The target was an ATPase from the Chromatiaceae, or possibly a single domain of that enzyme. Its site was largely helical, with hydrophobic side chains lying among polar and charged ones, and the binder was a nanobody.

Target sequence: MSGDTDQGSTTRMIFCGENSLAEGLRLIGFETHPDPAPADLERILRGLIRERANAFVLVDDRLMQSRTPALRQVLDEGGRIVVMAIPPLAGPVRLTSWVADRLQALFGPSTLDTQERK

Starting nanobody: EVQLVESGGRLVRTGGSLRLSCAASGFTLGNYIVGWFRQAPGKEREVVAAIRWSNGVTWHADSVKGRFTISRDNAKNTVYLQMNSLKPEDTAVYYCAATVKFGLEPEYFDYWGQGTQVTVSS

Computed backbone of the complex, before any changes:
């Protein structure tokens, strides 16, 4: 038995936030949704839940505070979909460093290799 | 032996244009992010543009966006920085650097060129 709770798919890396930050995260392999409304985040999360996707989703603090239904569900359940707010940062370069440290802490060094698909 | 070699730095007038090149030898850039950094006198080294070699996705710092363009030539294993509308503030030593890590701060880059001087006269 192969452990069917995890479909074996690649973890998707998704960013929902300011366009100026999105460009740097695209460089390092994130799917980006710049300047989203809370409804856009809700739609993305509902899709991920429906697909039973593994995902790491970064959001700006405003979206984290939106308390929409899918966001609350993901935060309460934990597991396949991890949502984190980015801290206030000086700019996009520092954000890439913070992301690198966070991914290493959560998933180990192999998930940080730009050589691998998401 | 792994090397990055920058070229093209020179003295130019304000408003002028210049193209820098960074040729890689001893390895392919296929899985790397390549960045252009600059260091002006008395300042810390900062990234101005970067490109993910495998898919061509680029990034440019706000201070140079619209004026500088990073690009690649797969056949030549070379990265370029086209610099237009140059200002005295762009005067610096420009470095090419490469990494397989995600961060864009200098400490994430494993390989560095020797640098090429760009001077913009008023």
């Amino acid at each position: 038995m192969s452990g069917d709770t995890d479909q074996g798919s690649t973890t998707r890396m998704i960013f929902c936030g300011e366009n100026s930050l999105a460009e740097g995260l695209r460089l390092i392999g994130f799917e980006t949704h710049p300047d989203p409304a809370p409804a856009d985040l809700e739609r993305i999360l509902r899709g991920l839940i429906r697909e039973r996707a593994n995902a790491f989703v970064l959001v700006d603090d405003r979206l984290m505070q939106s308390r929409t239904p899918a966001l609350r569900q993901v935060l309460d359940e934990g597991g396949r979909i991890v949502v984190m707010a980015i801290p206030p940062l000086a700019g996009p370069v520092r954000l890439t460093s913070w992301v690198a440290d966070r991914l290493q802490a959560l998933f180990g060094p192999s998930t940080l290799d730009t050589q691998e698909r998401k | 032996e792994v090397q990055l070699v920058e070229s093209g730095g020179r003295l130019v007038r304000t408003g002028g244009s210049l193209r820098l090149s960074c040729a890689a030898s001893g390895f392919t850039l296929g899985n790397y992010i390549v960045g252009w950094f600059r260091q002006a006198p008395g300042k810390e080294r900062e990234v101005v543009a970067a490109i993910r070699w495998s898919n061509g996705v680029t990034w440019h710092a706000d201070s140079v966006k619209g004026r500088f363009t990073i690009s690649r030539d797969n056949a030549k294993n070379t990265v370029y920085l086209q610099m237009n509308s140059l200002k005295p503030e762009d005067t610096a030593v420009y470095y090419c650097a490469a990494t397989v890590k995600f961060g864009l701060e200098p400490e994430y880059f494993d390989y560095w060129g020797q640098g090429t001087q760009v001077t913009v006269s008023s």

Residues are numbered sequentially along each chain, not by an antibody convention. All structures and outcomes described here were computed, and none was measured.

In the starting model, all three of the nanobody's binding loops, CDR1 to CDR3, met the target helix running from E23 to I28. CDR3 also lay along the target helix bearing T96, S97 and A100, and joined CDR1 in reaching target T114 and Q115. Each mutant was made from the best design so far, called the current lead, and compared with it.

L104I altered a CDR3 leucine that rested against target L27 and T96 and made a backbone hydrogen bond to T96. In this mutant, the predicted bond with the target was weaker than in the starting design. No reliable pose emerged, but moving the side chain's branch nearer the backbone may have spoiled its fit between the two helices.

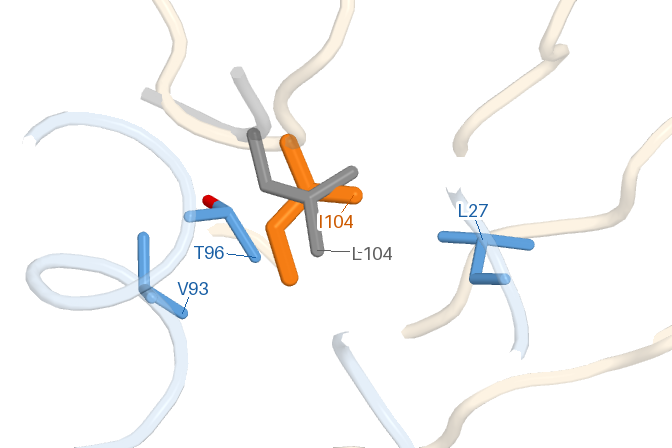
L104I is laid onto the earlier pose beside target L27, V93 and T96, with the old side chain gray, the new one orange and target residues blue. These views use one predicted model apiece and draw its polar contacts as dashes; the description keeps to bonds found in a majority of the models.

L104Y put an aromatic ring in place of the same leucine, next to target L27 and T96. The mutant was expected to bind far less tightly than the current lead, and it could not be placed with confidence. Together with the isoleucine result, this suggested a space suited to leucine's particular shape, where hydrophobic character alone was not enough.

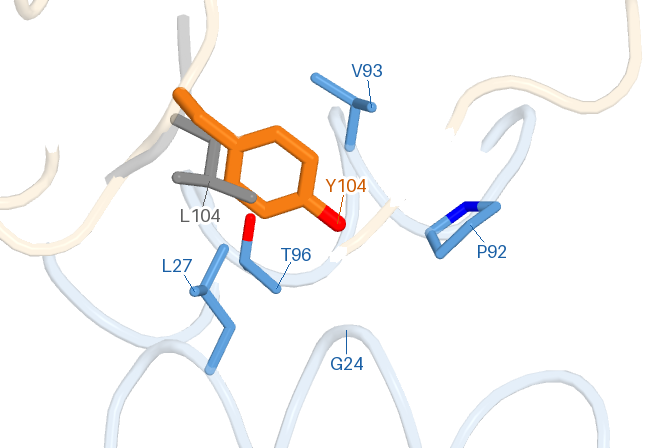
L104Y is shown with target G24, L27, P92, V93 and T96.

N31D introduced a negative charge in CDR1, where the asparagine had touched target Q115 and formed a backbone hydrogen bond to T114. On this prediction, the edit would make binding stronger, and the mutant became the current lead. The aspartate held no steady contact, while target L27 gained a contact with binder V57 and lost one with binder A50. These small shifts did not explain the gain.

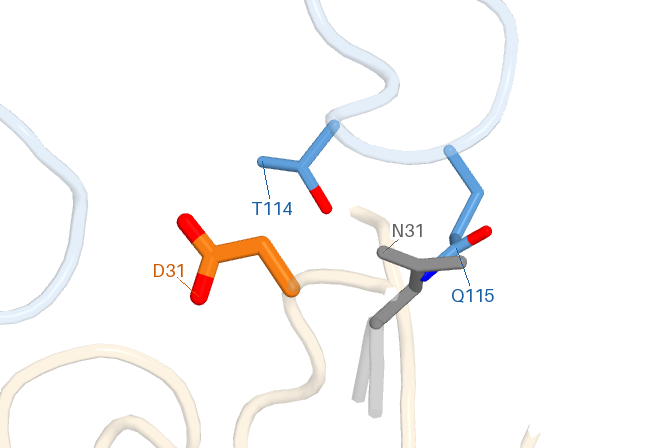
N31D is shown near target T114 and Q115.

F102L shrank a CDR3 side chain that lay against target I28, A100 and L103. The modelled bond with the target was stronger than in the current lead, so the edit was carried forward with N31D. Leucine stayed on target I28 and exchanged the other partners for L112. A smaller, more flexible hydrophobic group perhaps settled between these aliphatic residues more easily than a rigid ring.

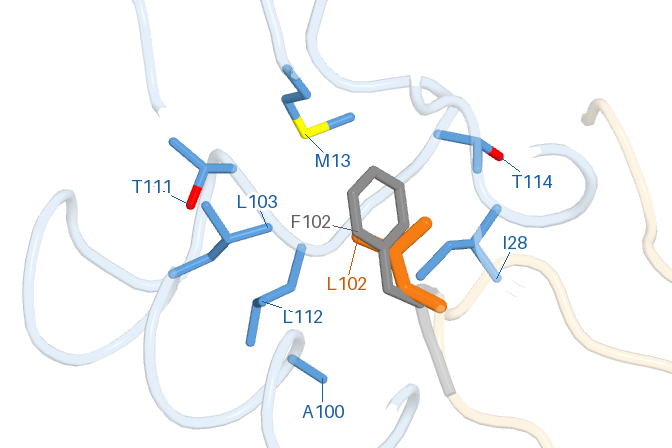
F102L is shown among target residues including I28, A100, L103 and L112.

E105W replaced a CDR3 glutamate that touched target V93 and S97 and was hydrogen-bonded to the serine. This mutant was predicted to bind much less tightly than the current lead. It yielded no dependable pose. Tryptophan cannot accept hydrogen bonds as a carboxylate does, and the loss of that polar link was a plausible cause.

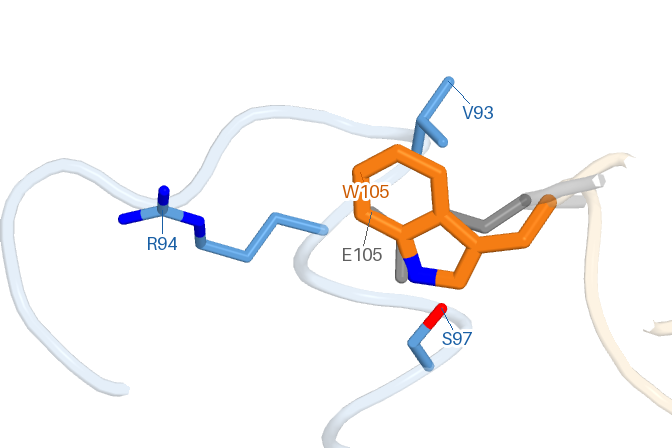
E105W is shown with target V93, R94 and S97.

Y108T removed a CDR3 ring that lay over target S97 and A100 and formed a hydrogen bond to target D101. By the prediction, binding would be about the same, and the current lead stood. Threonine made no lasting contact. Binder V47 left target V93 and binder L104 lost its bond to T96, but binder D31 and I33 met target L112, and binder R52 leaned on L27. The gains may have offset the losses.

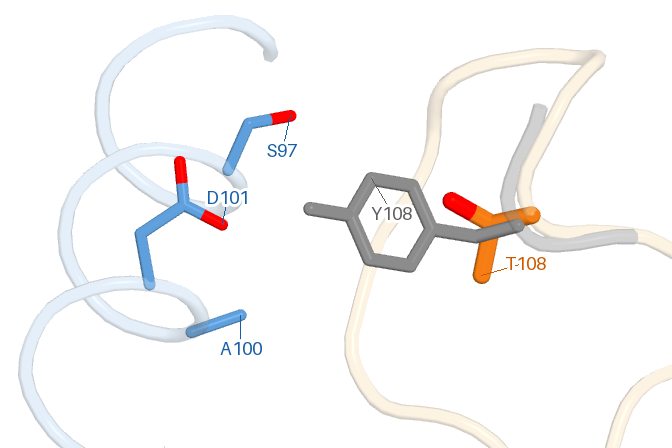
Y108T is shown with target S97, A100 and D101.

V100S placed a small polar residue in CDR3, where valine had held target T114 through backbone hydrogen bonds. The computed bond with the target was about as strong as in the current lead, and the edit was not kept. Serine had no consistent partner, though binder E105 gained contact with target R94. The bonds to T114 thus seemed dispensable.

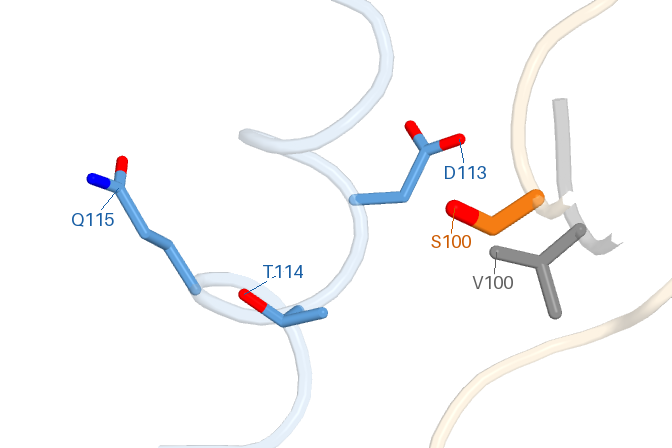
V100S is shown beside target D113, T114 and Q115.

R52Y exchanged the CDR2 arginine that donated a hydrogen bond to the backbone of target L27. The mutant was expected to hold the target far less tightly than the current lead, and its placement was uncertain. Arginine is well suited to the exposed carbonyls at the end of a helix, and tyrosine probably lacked the charge and flexible reach to take over.

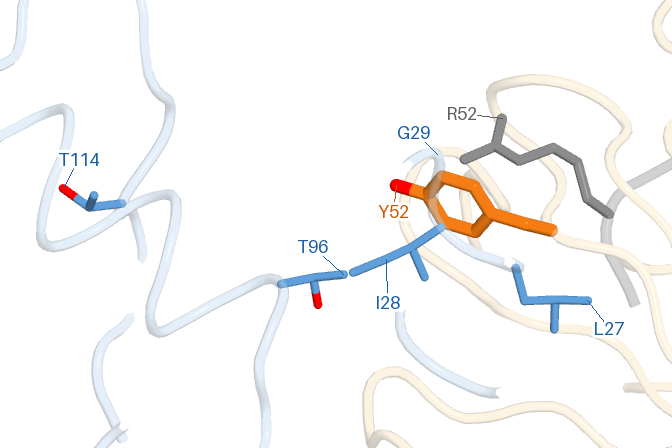
R52Y is shown with target residues including L27, I28 and G29.

A50W greatly enlarged a CDR2 residue whose methyl group sat against target L27. On this prediction, the edit would make binding far weaker. No trustworthy arrangement of the complex was found. The likeliest reading was that an indole needed more room than this part of the interface offered.

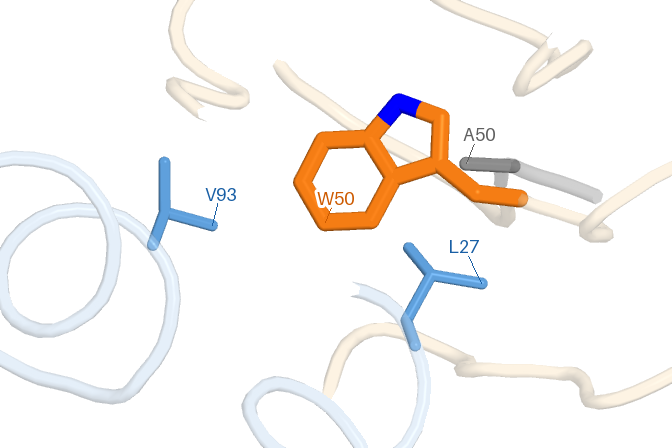
A50W is shown with target L27 and V93.

V57A trimmed a CDR2 valine that leaned on target R26. Here the predicted bond with the target was weaker than in the current lead. Alanine only grazed target R26 and L27, which suggested that a lone methyl group was too short to cover the aliphatic stem of the arginine.

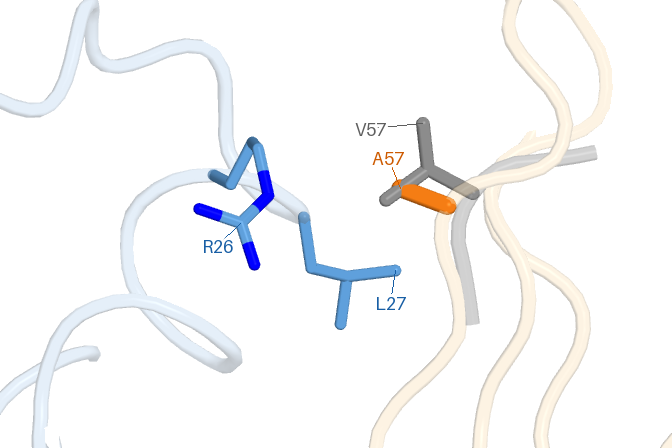
V57A is shown next to target R26 and L27.

K101A removed a CDR3 lysine that had no persistent contact with the target. The mutant was predicted to bind far less tightly than the current lead and gave no reliable pose. Contacts did not account for this, although the lysine may have helped to shape the loop or to balance charge.

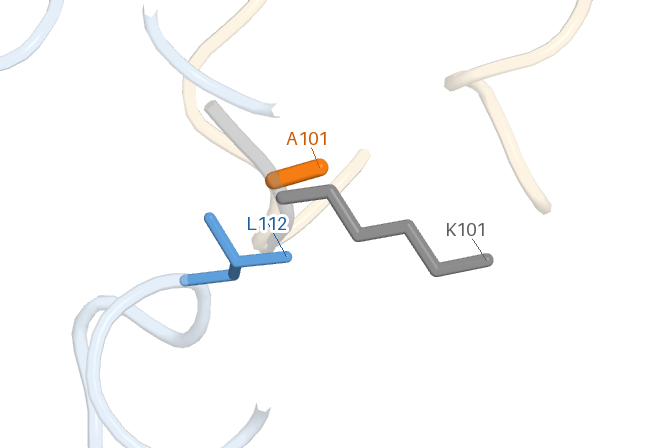
K101A is laid onto the earlier pose near target L112.

R52M substituted a flexible, uncharged chain for the CDR2 arginine bonded to the backbone of target L27. As modelled, this would make binding much weaker. The nanobody shifted, its methionine meeting target M84 and its I33 leaving target L27. Since neither methionine nor tyrosine could stand in, the guanidinium group probably helped to fix the binder's position.

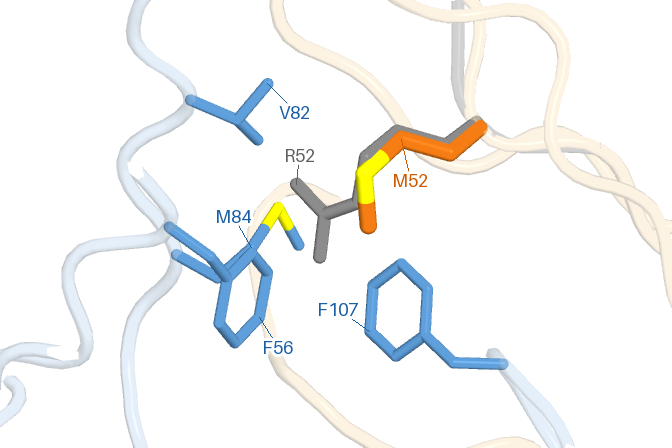
R52M is shown with the old binder laid onto the new pose, near target F56, V82, M84 and F107.

V57W brought a large ring to the CDR2 position adjoining target R26. The predicted bond was about as strong as in the current lead, which was retained. Tryptophan rested on R26 just as valine had. Set beside the alanine result, this implied that the position needed enough bulk to reach the arginine and gained nothing from more.

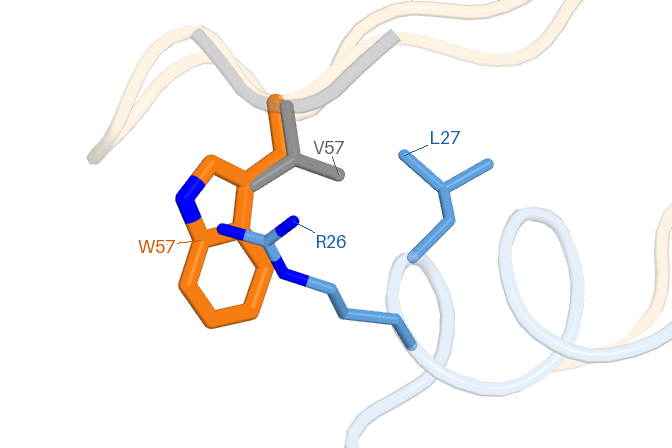
V57W is shown with target R26 and L27.

E105G stripped away the CDR3 side chain that touched target V93 and hydrogen-bonded to S97. This mutant was expected to bind far less tightly than the current lead, and no convincing pose was obtained. Glycine may have loosened the loop, but the similar cost of tryptophan pointed to the missing glutamate as the shared cause.

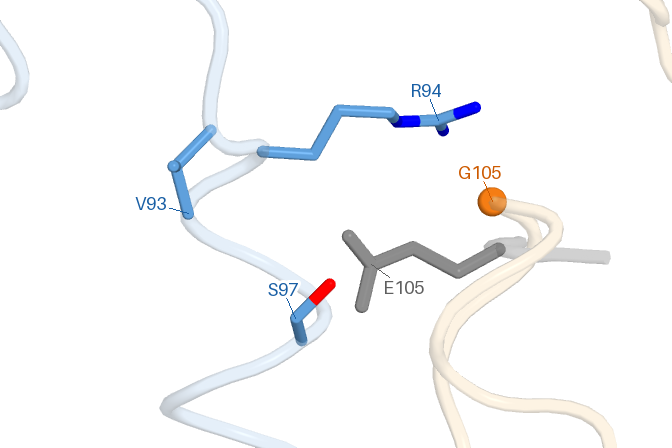
E105G is shown beside target V93, R94 and S97.

W59Y reduced the CDR2 ring that spanned target E23, G24, P92 and V93. On this prediction, binding would be little different, and tryptophan stayed. Tyrosine covered much the same patch, trading target P92 for L27, while binder H60 gained a backbone hydrogen bond to target E23. Either aromatic face could apparently bridge the two helices.

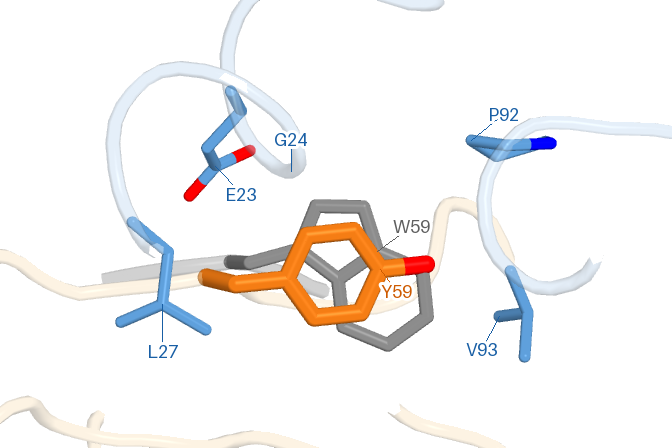
W59Y is shown with target E23, G24, L27, P92 and V93.

Y108D set a short acid in place of the CDR3 tyrosine that contacted target S97, A100 and D101. The modelled bond was roughly as strong as in the current lead, so the edit was left behind. Aspartate formed a hydrogen bond to target S97, while binder E105 switched to a backbone bond with that serine and touched target R94. As with threonine, neighbouring contacts seemed able to make up for the ring.

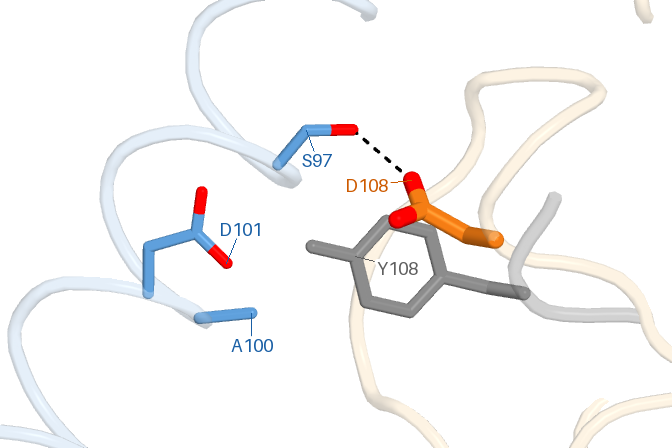
Y108D is shown near target S97, A100 and D101.

A50Y introduced a phenol ring where the CDR2 alanine met target L27. The mutant was predicted to bind much less tightly than the current lead. Tyrosine reached target L27 and V93, and binder L104 picked up target I28, but binder V47 lost V93 and binder W59 lost G24. The ring appeared to make its contacts by displacing its neighbours, in keeping with the crowding inferred for tryptophan.

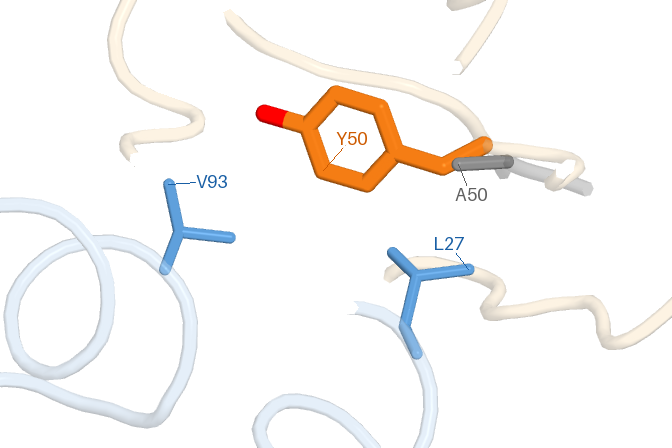
A50Y is shown beside target L27 and V93.

V100N gave an amide side chain to the CDR3 position whose backbone had bonded to target T114. On this prediction, the edit would make binding stronger, and it joined the current lead. Asparagine lay against target T111 and formed a backbone-to-backbone hydrogen bond with L112. Binder D31 and I33 also closed onto target L112, and D31 gained a backbone hydrogen bond to target D113. Serine had brought no benefit, so the gain probably owed more to this new seating of the target segment than to polarity alone.

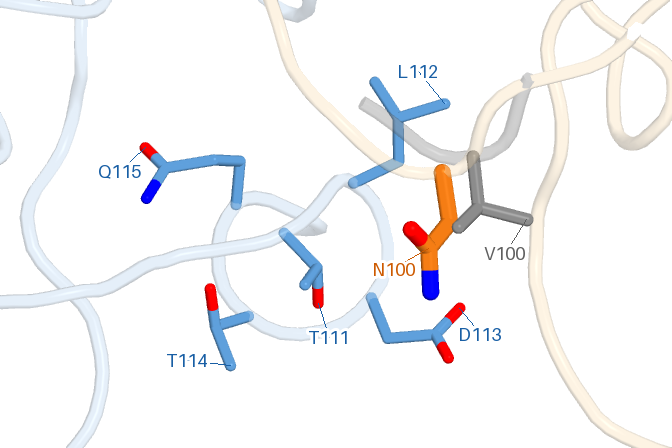
V100N is shown along target T111, L112, D113, T114 and Q115.

The best design of the series was N31D+V100N+F102L. Its predicted binding was far stronger than that of the start, although its interface was modelled with only moderate confidence.

Final nanobody: EVQLVESGGRLVRTGGSLRLSCAASGFTLGDYIVGWFRQAPGKEREVVAAIRWSNGVTWHADSVKGRFTISRDNAKNTVYLQMNSLKPEDTAVYYCAATNKLGLEPEYFDYWGQGTQVTVSS

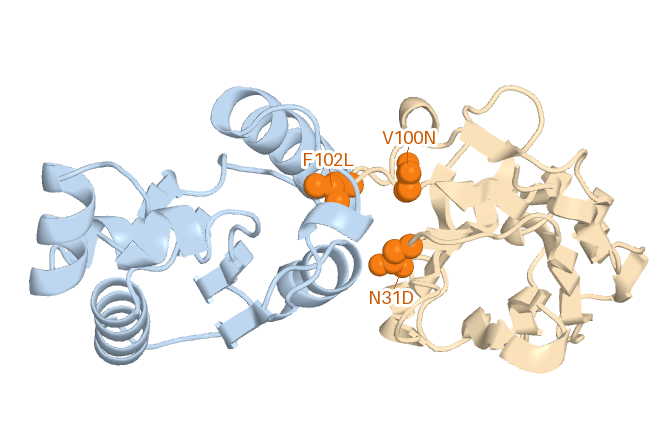
The whole final complex is shown with the target pale blue, the binder pale orange and the side chains changed by N31D+V100N+F102L as orange spheres.

Overall, the predictions favored a closely fitted hydrophobic centre around target L27 and I28. In the binder, this meant leucine at 104, leucine over phenylalanine at 102 and a small residue at 50, flanked by an aromatic ring at 59 and at least valine's bulk at 57. They also favored keeping the polar anchors on either side. Binder R52 held the backbone of target L27 and binder E105 held target S97, and in the final model they formed salt bridges with target E116 and R94, respectively.

Toward target T111 to D113, the preferred binder residues were asparagine at 100 and aspartate at 31, even though that aspartate ended up near the like charge of target E116. Binder position 108 tolerated smaller polar residues, whereas K101 was worth keeping despite having no steady partner. The binder edits to avoid, on these predictions, were large rings at 50, isoleucine or tyrosine at 104, trimming 57 or 101 to alanine, and giving up the charged side chains at 52 and 105.